Tuning an antibody against a bacterial DUF4242 protein

The target is a bacterial DUF4242 domain-containing protein: MPRYLIERDLPGAANLTTEDLAKIARTSNDAVASLGVPYTWVTSYVAGDKIYCVHEAQDAETIREHARRGGFPCTLVAEVTNEFGPQTADLMPAR

The starting antibody Fv, its heavy (H:) and light (L:) chains each numbered sequentially: VH: QITLKESGPTLVKPTQTLTLTCTFSGFDFSALGVTISWIRQPPGKALEWLASISFANIKSYNPSLKSRLTVTKDTSKNQVVLTMTNMDPVDTATYYCARTRYYQADYWGQGTLVTVSS VL: DIQMTQSPSSLSTSVGDRVTITCRASQDIYKYLAWYQQKPGKAPKLLIYDASNLQSGVASRFSGSGSGTDFTFTISSLQPEDVATYFCQQSVDNSLTFGQGTKLEIK

All structures and binding changes here come from a prediction model and its scoring of each interface, not from measurements.

What does L:D50Y do? This CDR-L2 aspartate forms a salt bridge with the target's R68.

Result: Predicted binding is far weaker, and the starting design remains the parent sequence. The model cannot place the variant reliably, probably because a bulky, neutral tyrosine cannot replace the negative charge that meets R68.

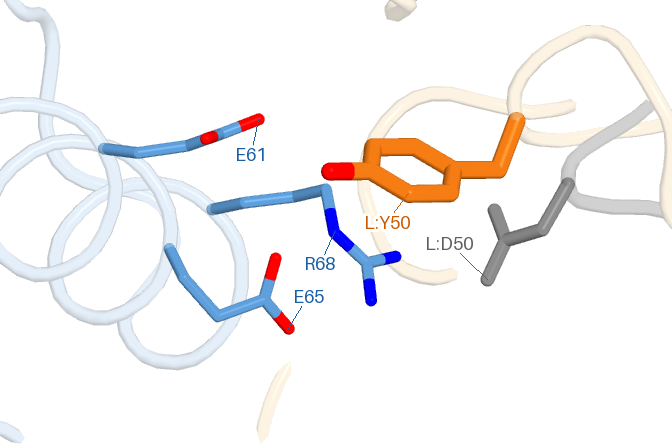
L:D50Y beside target E61, E65 and R68, with the old side chain gray, the new one orange and target residues blue. Here and below, any dashes link polar atoms that lie close in one sampled model; a bond that most other predictions lack is treated as absent in the text.

What happens with L:Y32F? The CDR-L1 tyrosine lies against target R68 and hydrogen-bonds to E65.

Result: The variant is a better predicted binder and becomes the parent sequence. The phenylalanine contacts target E61, R64, E65 and R68. Nearby, L:Y30 reaches E61, L:S91 hydrogen-bonds to R68 and L:N94 to the A67 backbone. H:A56 loses target K23 and I24, while H:K73 moves clear of the similarly charged K23. Broader light-chain contact may account for the gain.

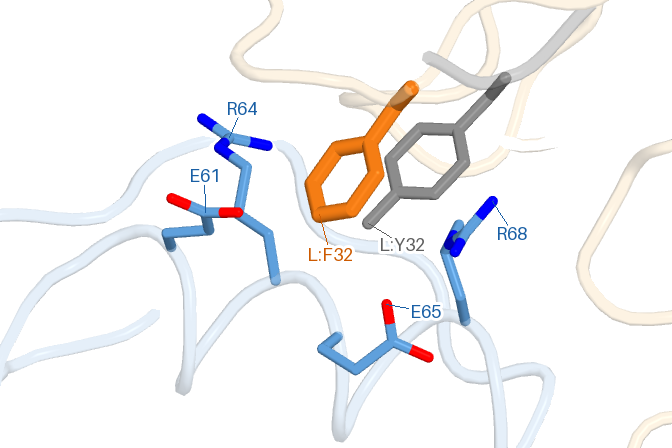
L:Y32F among target E61, R64, E65 and R68.

How does L:V92W fare? It enlarges a CDR-L3 valine that rests on target R64.

Result: The substitution is predicted to diminish binding greatly and is dropped. No dependable pose emerges, so we can only infer that tryptophan is too large for the space.

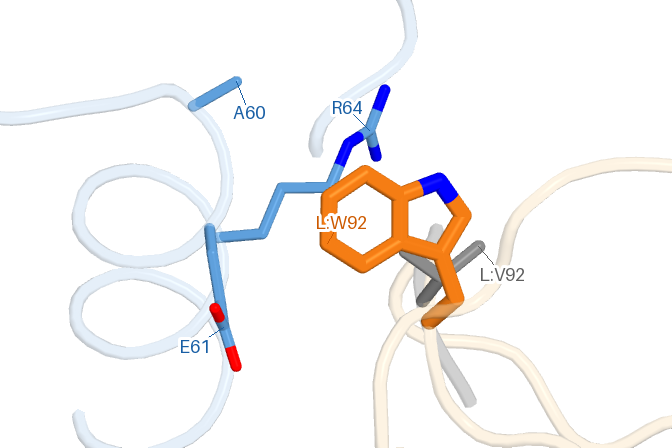
L:V92W near target A60, E61 and R64.

What about L:Y30W? This CDR-L1 tyrosine leans against target E61.

Result: Predicted binding is weaker, so tyrosine stays. Tryptophan keeps E61 and adds target R64, but L:N94 loses its hydrogen bond to the target's A67 backbone. The larger ring may disturb the neighboring fit.

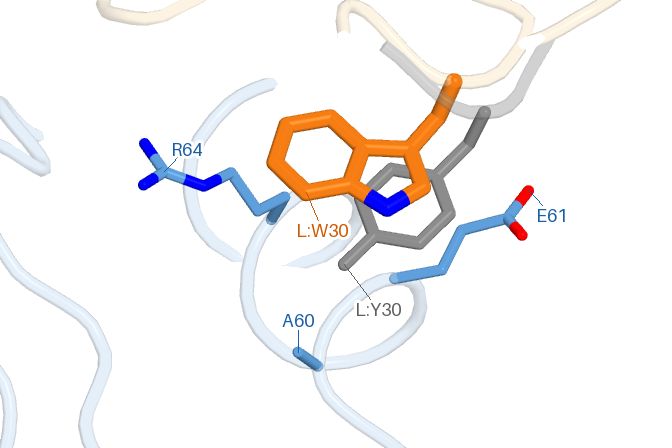
L:Y30W with target A60, E61 and R64.

What is the effect of H:Q104Y? The glutamine, in CDR-H3, only grazes target R68.

Result: Predicted binding is essentially unchanged, and the substitution is not kept. Tyrosine lies against R68 and hydrogen-bonds to it, and L:S91 adds a backbone bond to the same arginine, but L:F32 loses target R64. The gains and the loss may cancel.

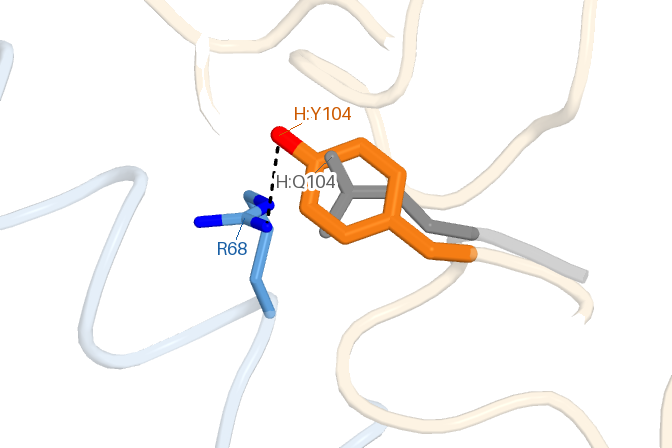
H:Q104Y next to target R68.

How does L:Y30N play out? It trades the ring touching target E61 for a small amide.

Result: This is a poorer predicted binder and is set aside. Asparagine hardly reaches E61, L:F32 loses target R64 and E65, and H:Y102 no longer rests on R68. H:F55 and H:A56 regain contacts around target K23, apparently too little to replace the lost packing.

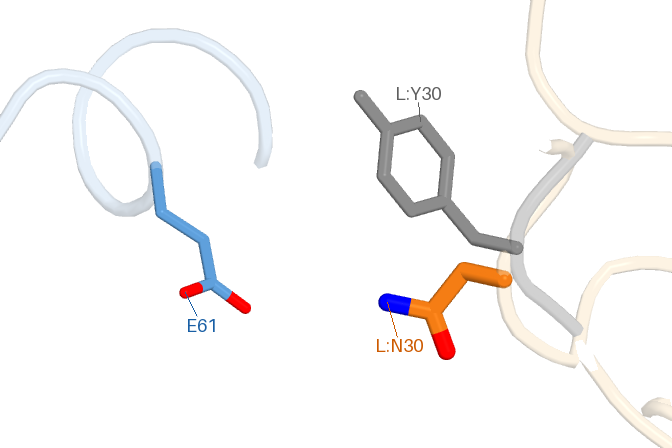
L:Y30N near target E61, with the parent overlaid on the variant's pose.

What comes of H:T100V? This CDR-H3 threonine has no consistent contact with the target.

Result: The predicted effect is positive, and H:T100V joins the parent sequence. Valine makes no lasting contact either, but H:Y103 now touches target A67 and hydrogen-bonds to the F72 backbone. L:N94 gives up its bonds to the backbone of those two residues, and L:F32 loses target E65. The contacts do not clearly explain the gain; replacing a hydroxyl with a methyl may help the loop settle.

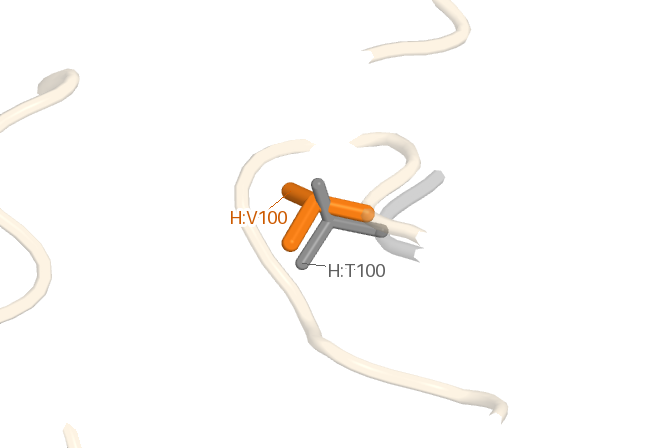
H:T100V, with no target residue close enough to show.

What does L:F32L change? The phenylalanine currently lies against target E61 and R68.

Result: Predicted binding is much weaker, and phenylalanine is retained. The model finds no convincing arrangement for the complex. Leucine is also hydrophobic, which suggests that this site needs the flat face of an aromatic ring.

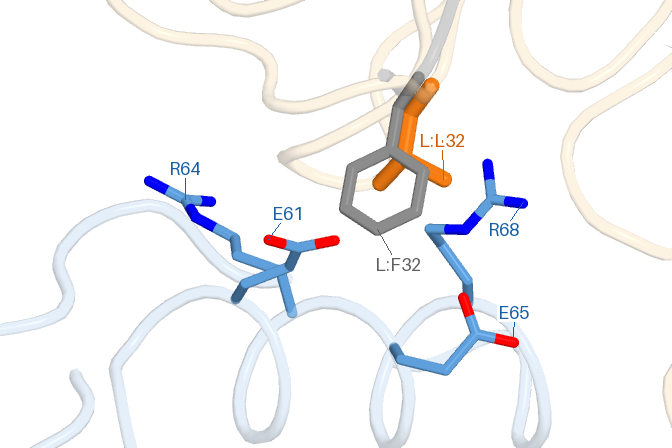
L:F32L overlaid on the parent's pose, with target E61, R64, E65 and R68.

How do the paired substitutions H:Y102K + L:S91A fare? Both old residues, in CDR-H3 and CDR-L3 respectively, hydrogen-bond to target R68 through their backbones, and the tyrosine also touches R69.

Result: The pair is predicted to boost binding, and both are carried forward. The backbone bonds survive, and lysine lies along R68 and forms a salt bridge with target E65. That bridge plausibly outweighs the nearby positive charge of target R69 and the loss of H:Y103's contact with A67, though neither substitution can be credited alone.

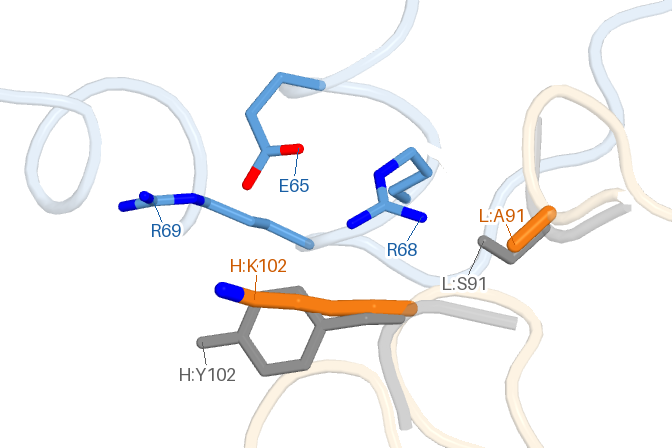
H:Y102K + L:S91A beside target E65, R68 and R69.

What happens with H:A56I? The alanine, in CDR-H2, just brushes target K23 and I24.

Result: Predicted binding is stronger, and isoleucine enters the parent sequence. It settles against K23, I24 and T27 on a target helix, while H:I58 lets go of I24. The larger hydrophobic side chain probably fills space that alanine leaves empty.

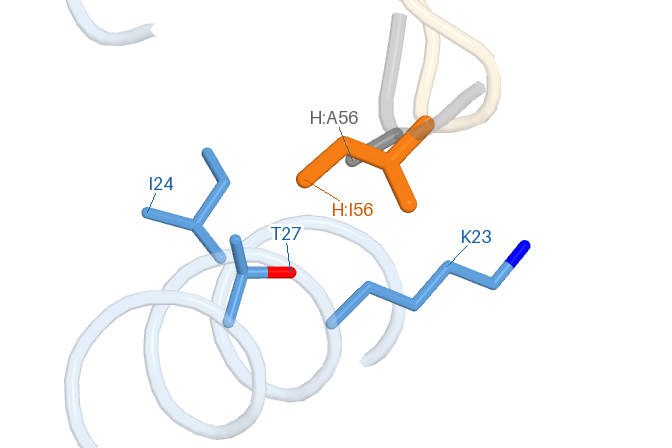
H:A56I facing target K23, I24 and T27.

What does L:Y30R do? The tyrosine now contacts target A60 and the negatively charged E61.

Result: The predicted effect is strongly negative, so the parent sequence stands. Arginine touches E61 without forming a salt bridge and loses A60, while L:N94 loses its bond to the target's C74 backbone. H:L32 and H:G33 gain contacts with target R69, but neither these nor the added charge seem to replace the tyrosine's fit.

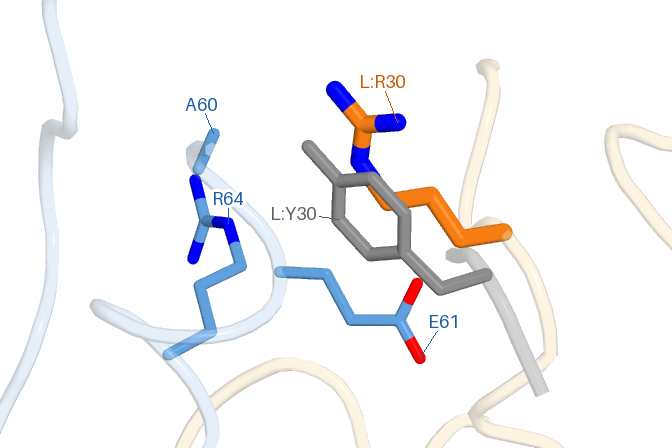
L:Y30R alongside target A60, E61 and R64.

How about H:Y61N? This CDR-H2 tyrosine rests on P11 in a target loop.

Result: The predicted effect is neutral, and the substitution is left out. Asparagine makes no regular contact with the target, suggesting that the P11 contact contributes little.

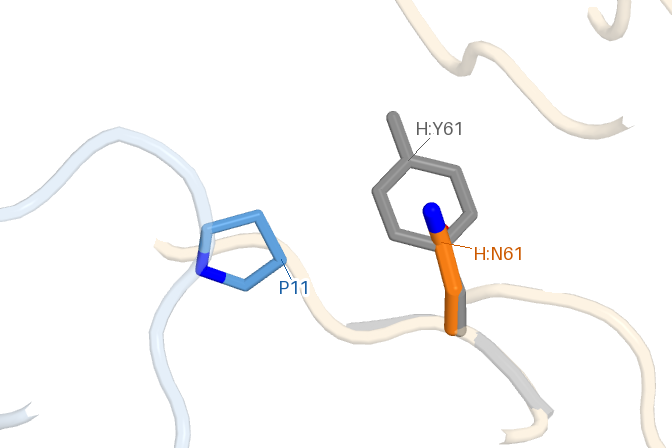
H:Y61N near target P11.

What follows from L:F32Y, which restores the starting residue? The phenylalanine at this stage touches target E61, E65 and R68.

Result: The two are about level by the score, so phenylalanine stays. Tyrosine keeps those contacts and hydrogen-bonds to E65 and the E61 backbone, perhaps only repaying the cost of taking its hydroxyl out of water. Phenylalanine's earlier advantage appears to depend on the surrounding sequence.

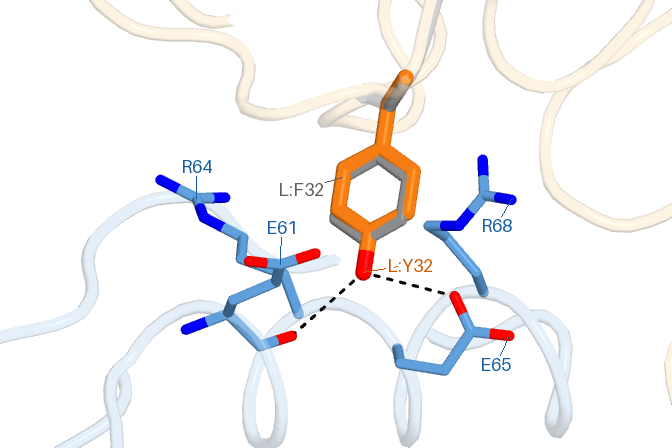
L:F32Y among target E61, R64, E65 and R68.

What is the effect of L:D93F? The CDR-L3 aspartate makes only glancing contact with target R64 and C74.

Result: Predicted binding holds steady, and the parent sequence is unchanged. Both the new ring and L:Y30 meet R64, but L:N94 loses its hydrogen bond to the C74 backbone, in what may be an even trade.

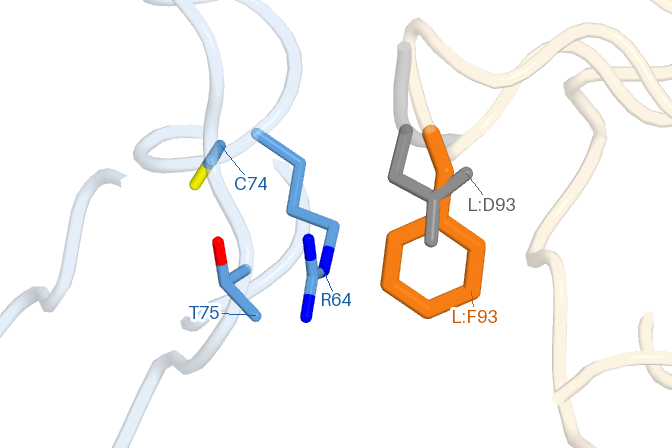
L:D93F with target R64, C74 and T75.

How does L:Y30N behave in the current parent sequence? Here the tyrosine covers both A60 and E61 of the target.

Result: The variant is inferior by the score and is again discarded. Asparagine touches E61 and hydrogen-bonds to it this time, but misses A60. The polar bond seems to be worth less than the ring's packing.

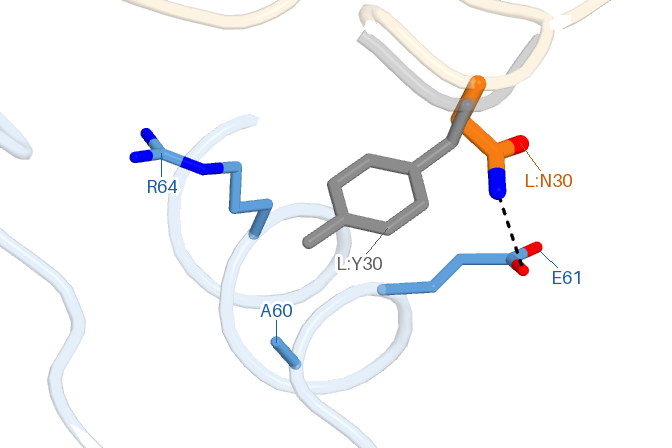
L:Y30N beside target A60, E61 and R64.

What happens with H:I58Q + L:Y30T? The CDR-H2 isoleucine sits against target F72 and P73, and the tyrosine against A60 and E61.

Result: This is a far poorer predicted binder, and neither substitution is kept. Glutamine holds only P73, threonine has no stable contact, and the antibody shifts. H:F55 gains target T27 and F72, H:I56 exchanges K23 for the target's L10, and H:L32 leaves D30 and A31. Lost hydrophobic packing at either substituted site could be responsible.

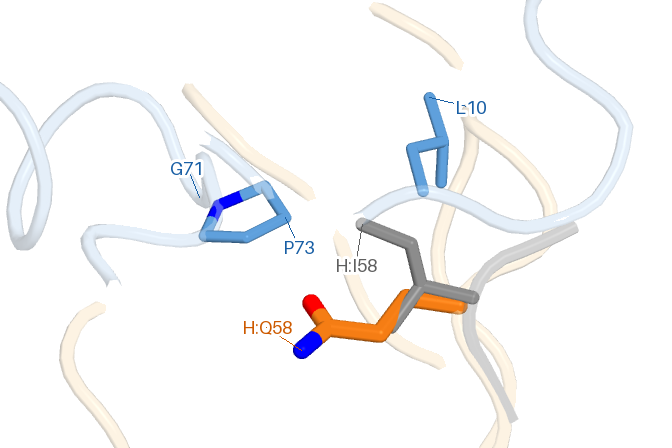
H:I58Q near target L10, G71 and P73, with the parent overlaid on the variant's pose.

What about L:F32K + L:N94L? The phenylalanine contacts target E61, E65 and R68, while the CDR-L3 asparagine touches P73 and hydrogen-bonds to the C74 backbone.

Result: The pair is predicted to diminish binding sharply and is rejected. There is no trustworthy pose to inspect. Removing the ring is a plausible cause given L:F32L, but losing the asparagine's amide may matter too.

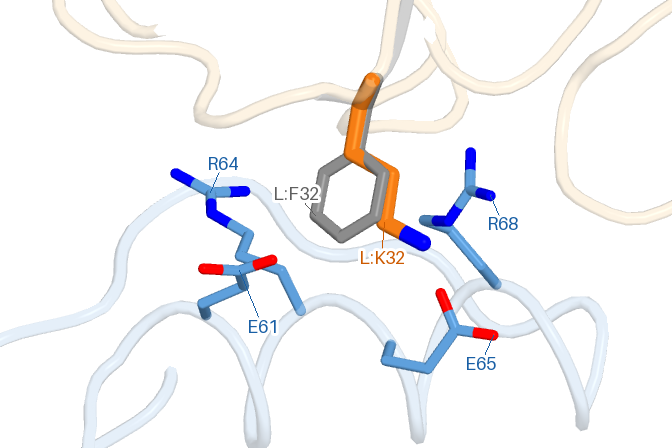
L:F32K overlaid on the parent's pose, with target E61, R64, E65 and R68.

What does H:Y103R do? This CDR-H3 tyrosine lies against target R68 and hydrogen-bonds to the F72 backbone.

Result: Predicted binding is weaker, and tyrosine remains. Arginine makes the same contacts, but L:N94 loses its bond to target C74, and H:K102 now presses on R69 and sits near the charge of R68. Crowding of positive charges is a likely cause.

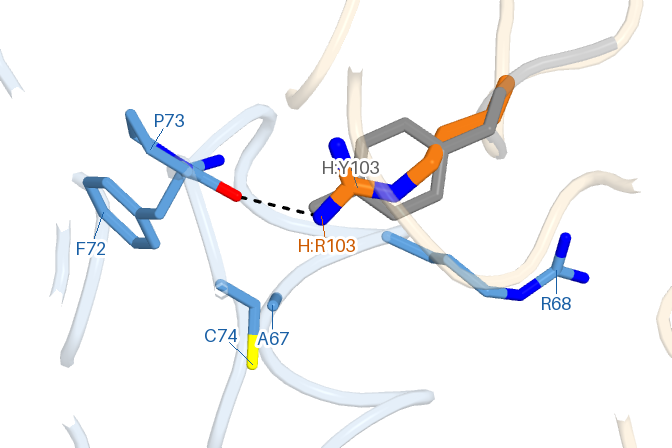
H:Y103R among target A67, R68, F72, P73 and C74.

The best design carries H:A56I + H:T100V + H:Y102K + L:Y32F + L:S91A. Its predicted binding is far stronger than that of the starting design, and its interface is modelled with confidence.

Its sequence is: VH: QITLKESGPTLVKPTQTLTLTCTFSGFDFSALGVTISWIRQPPGKALEWLASISFINIKSYNPSLKSRLTVTKDTSKNQVVLTMTNMDPVDTATYYCARVRKYQADYWGQGTLVTVSS VL: DIQMTQSPSSLSTSVGDRVTITCRASQDIYKFLAWYQQKPGKAPKLLIYDASNLQSGVASRFSGSGSGTDFTFTISSLQPEDVATYFCQQAVDNSLTFGQGTKLEIK

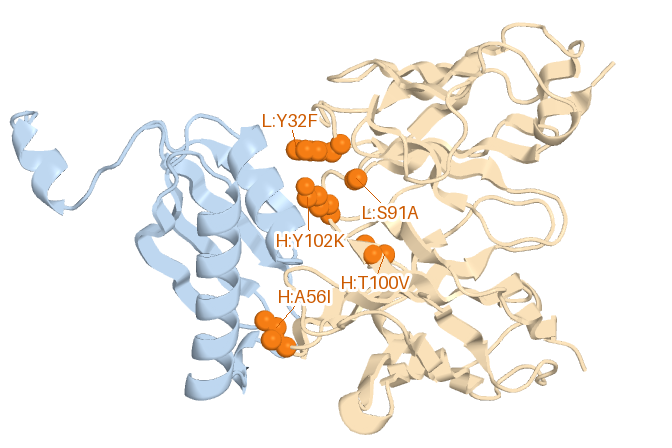
The final complex, with the target pale blue, the antibody pale orange and the side chains that differ from the start as orange spheres.

So what does this target want from a binder? The predictions favor surrounding its R68 and the neighboring E61 and E65. That means an acidic side chain at L:50 for the salt bridge, an aromatic ring at L:32 (phenylalanine or tyrosine in the final setting), and tyrosine at H:103. Lysine at H:102, which pairs with target E65, is favored together with alanine at L:91. At L:30, tyrosine covers target A60 and E61 and outperforms tryptophan, asparagine and arginine.

Elsewhere, the predictions favor isoleucine at H:56 against target K23, I24 and T27, and valine at H:100, which seems to act indirectly. The best design also holds the target's F72 to C74 loop with a hydrophobic H:I58 and a hydrogen-bonding L:N94, although neither is tested alone. H:61 and L:93 tolerate the substitutions tried.

The predictions argue against bulky rings at L:50 and L:92, removing the rings at L:30 and L:32, and another positive charge at H:103. Extra contacts alone are a poor guide, since several variants gain one while losing another and end up with no improvement in predicted binding.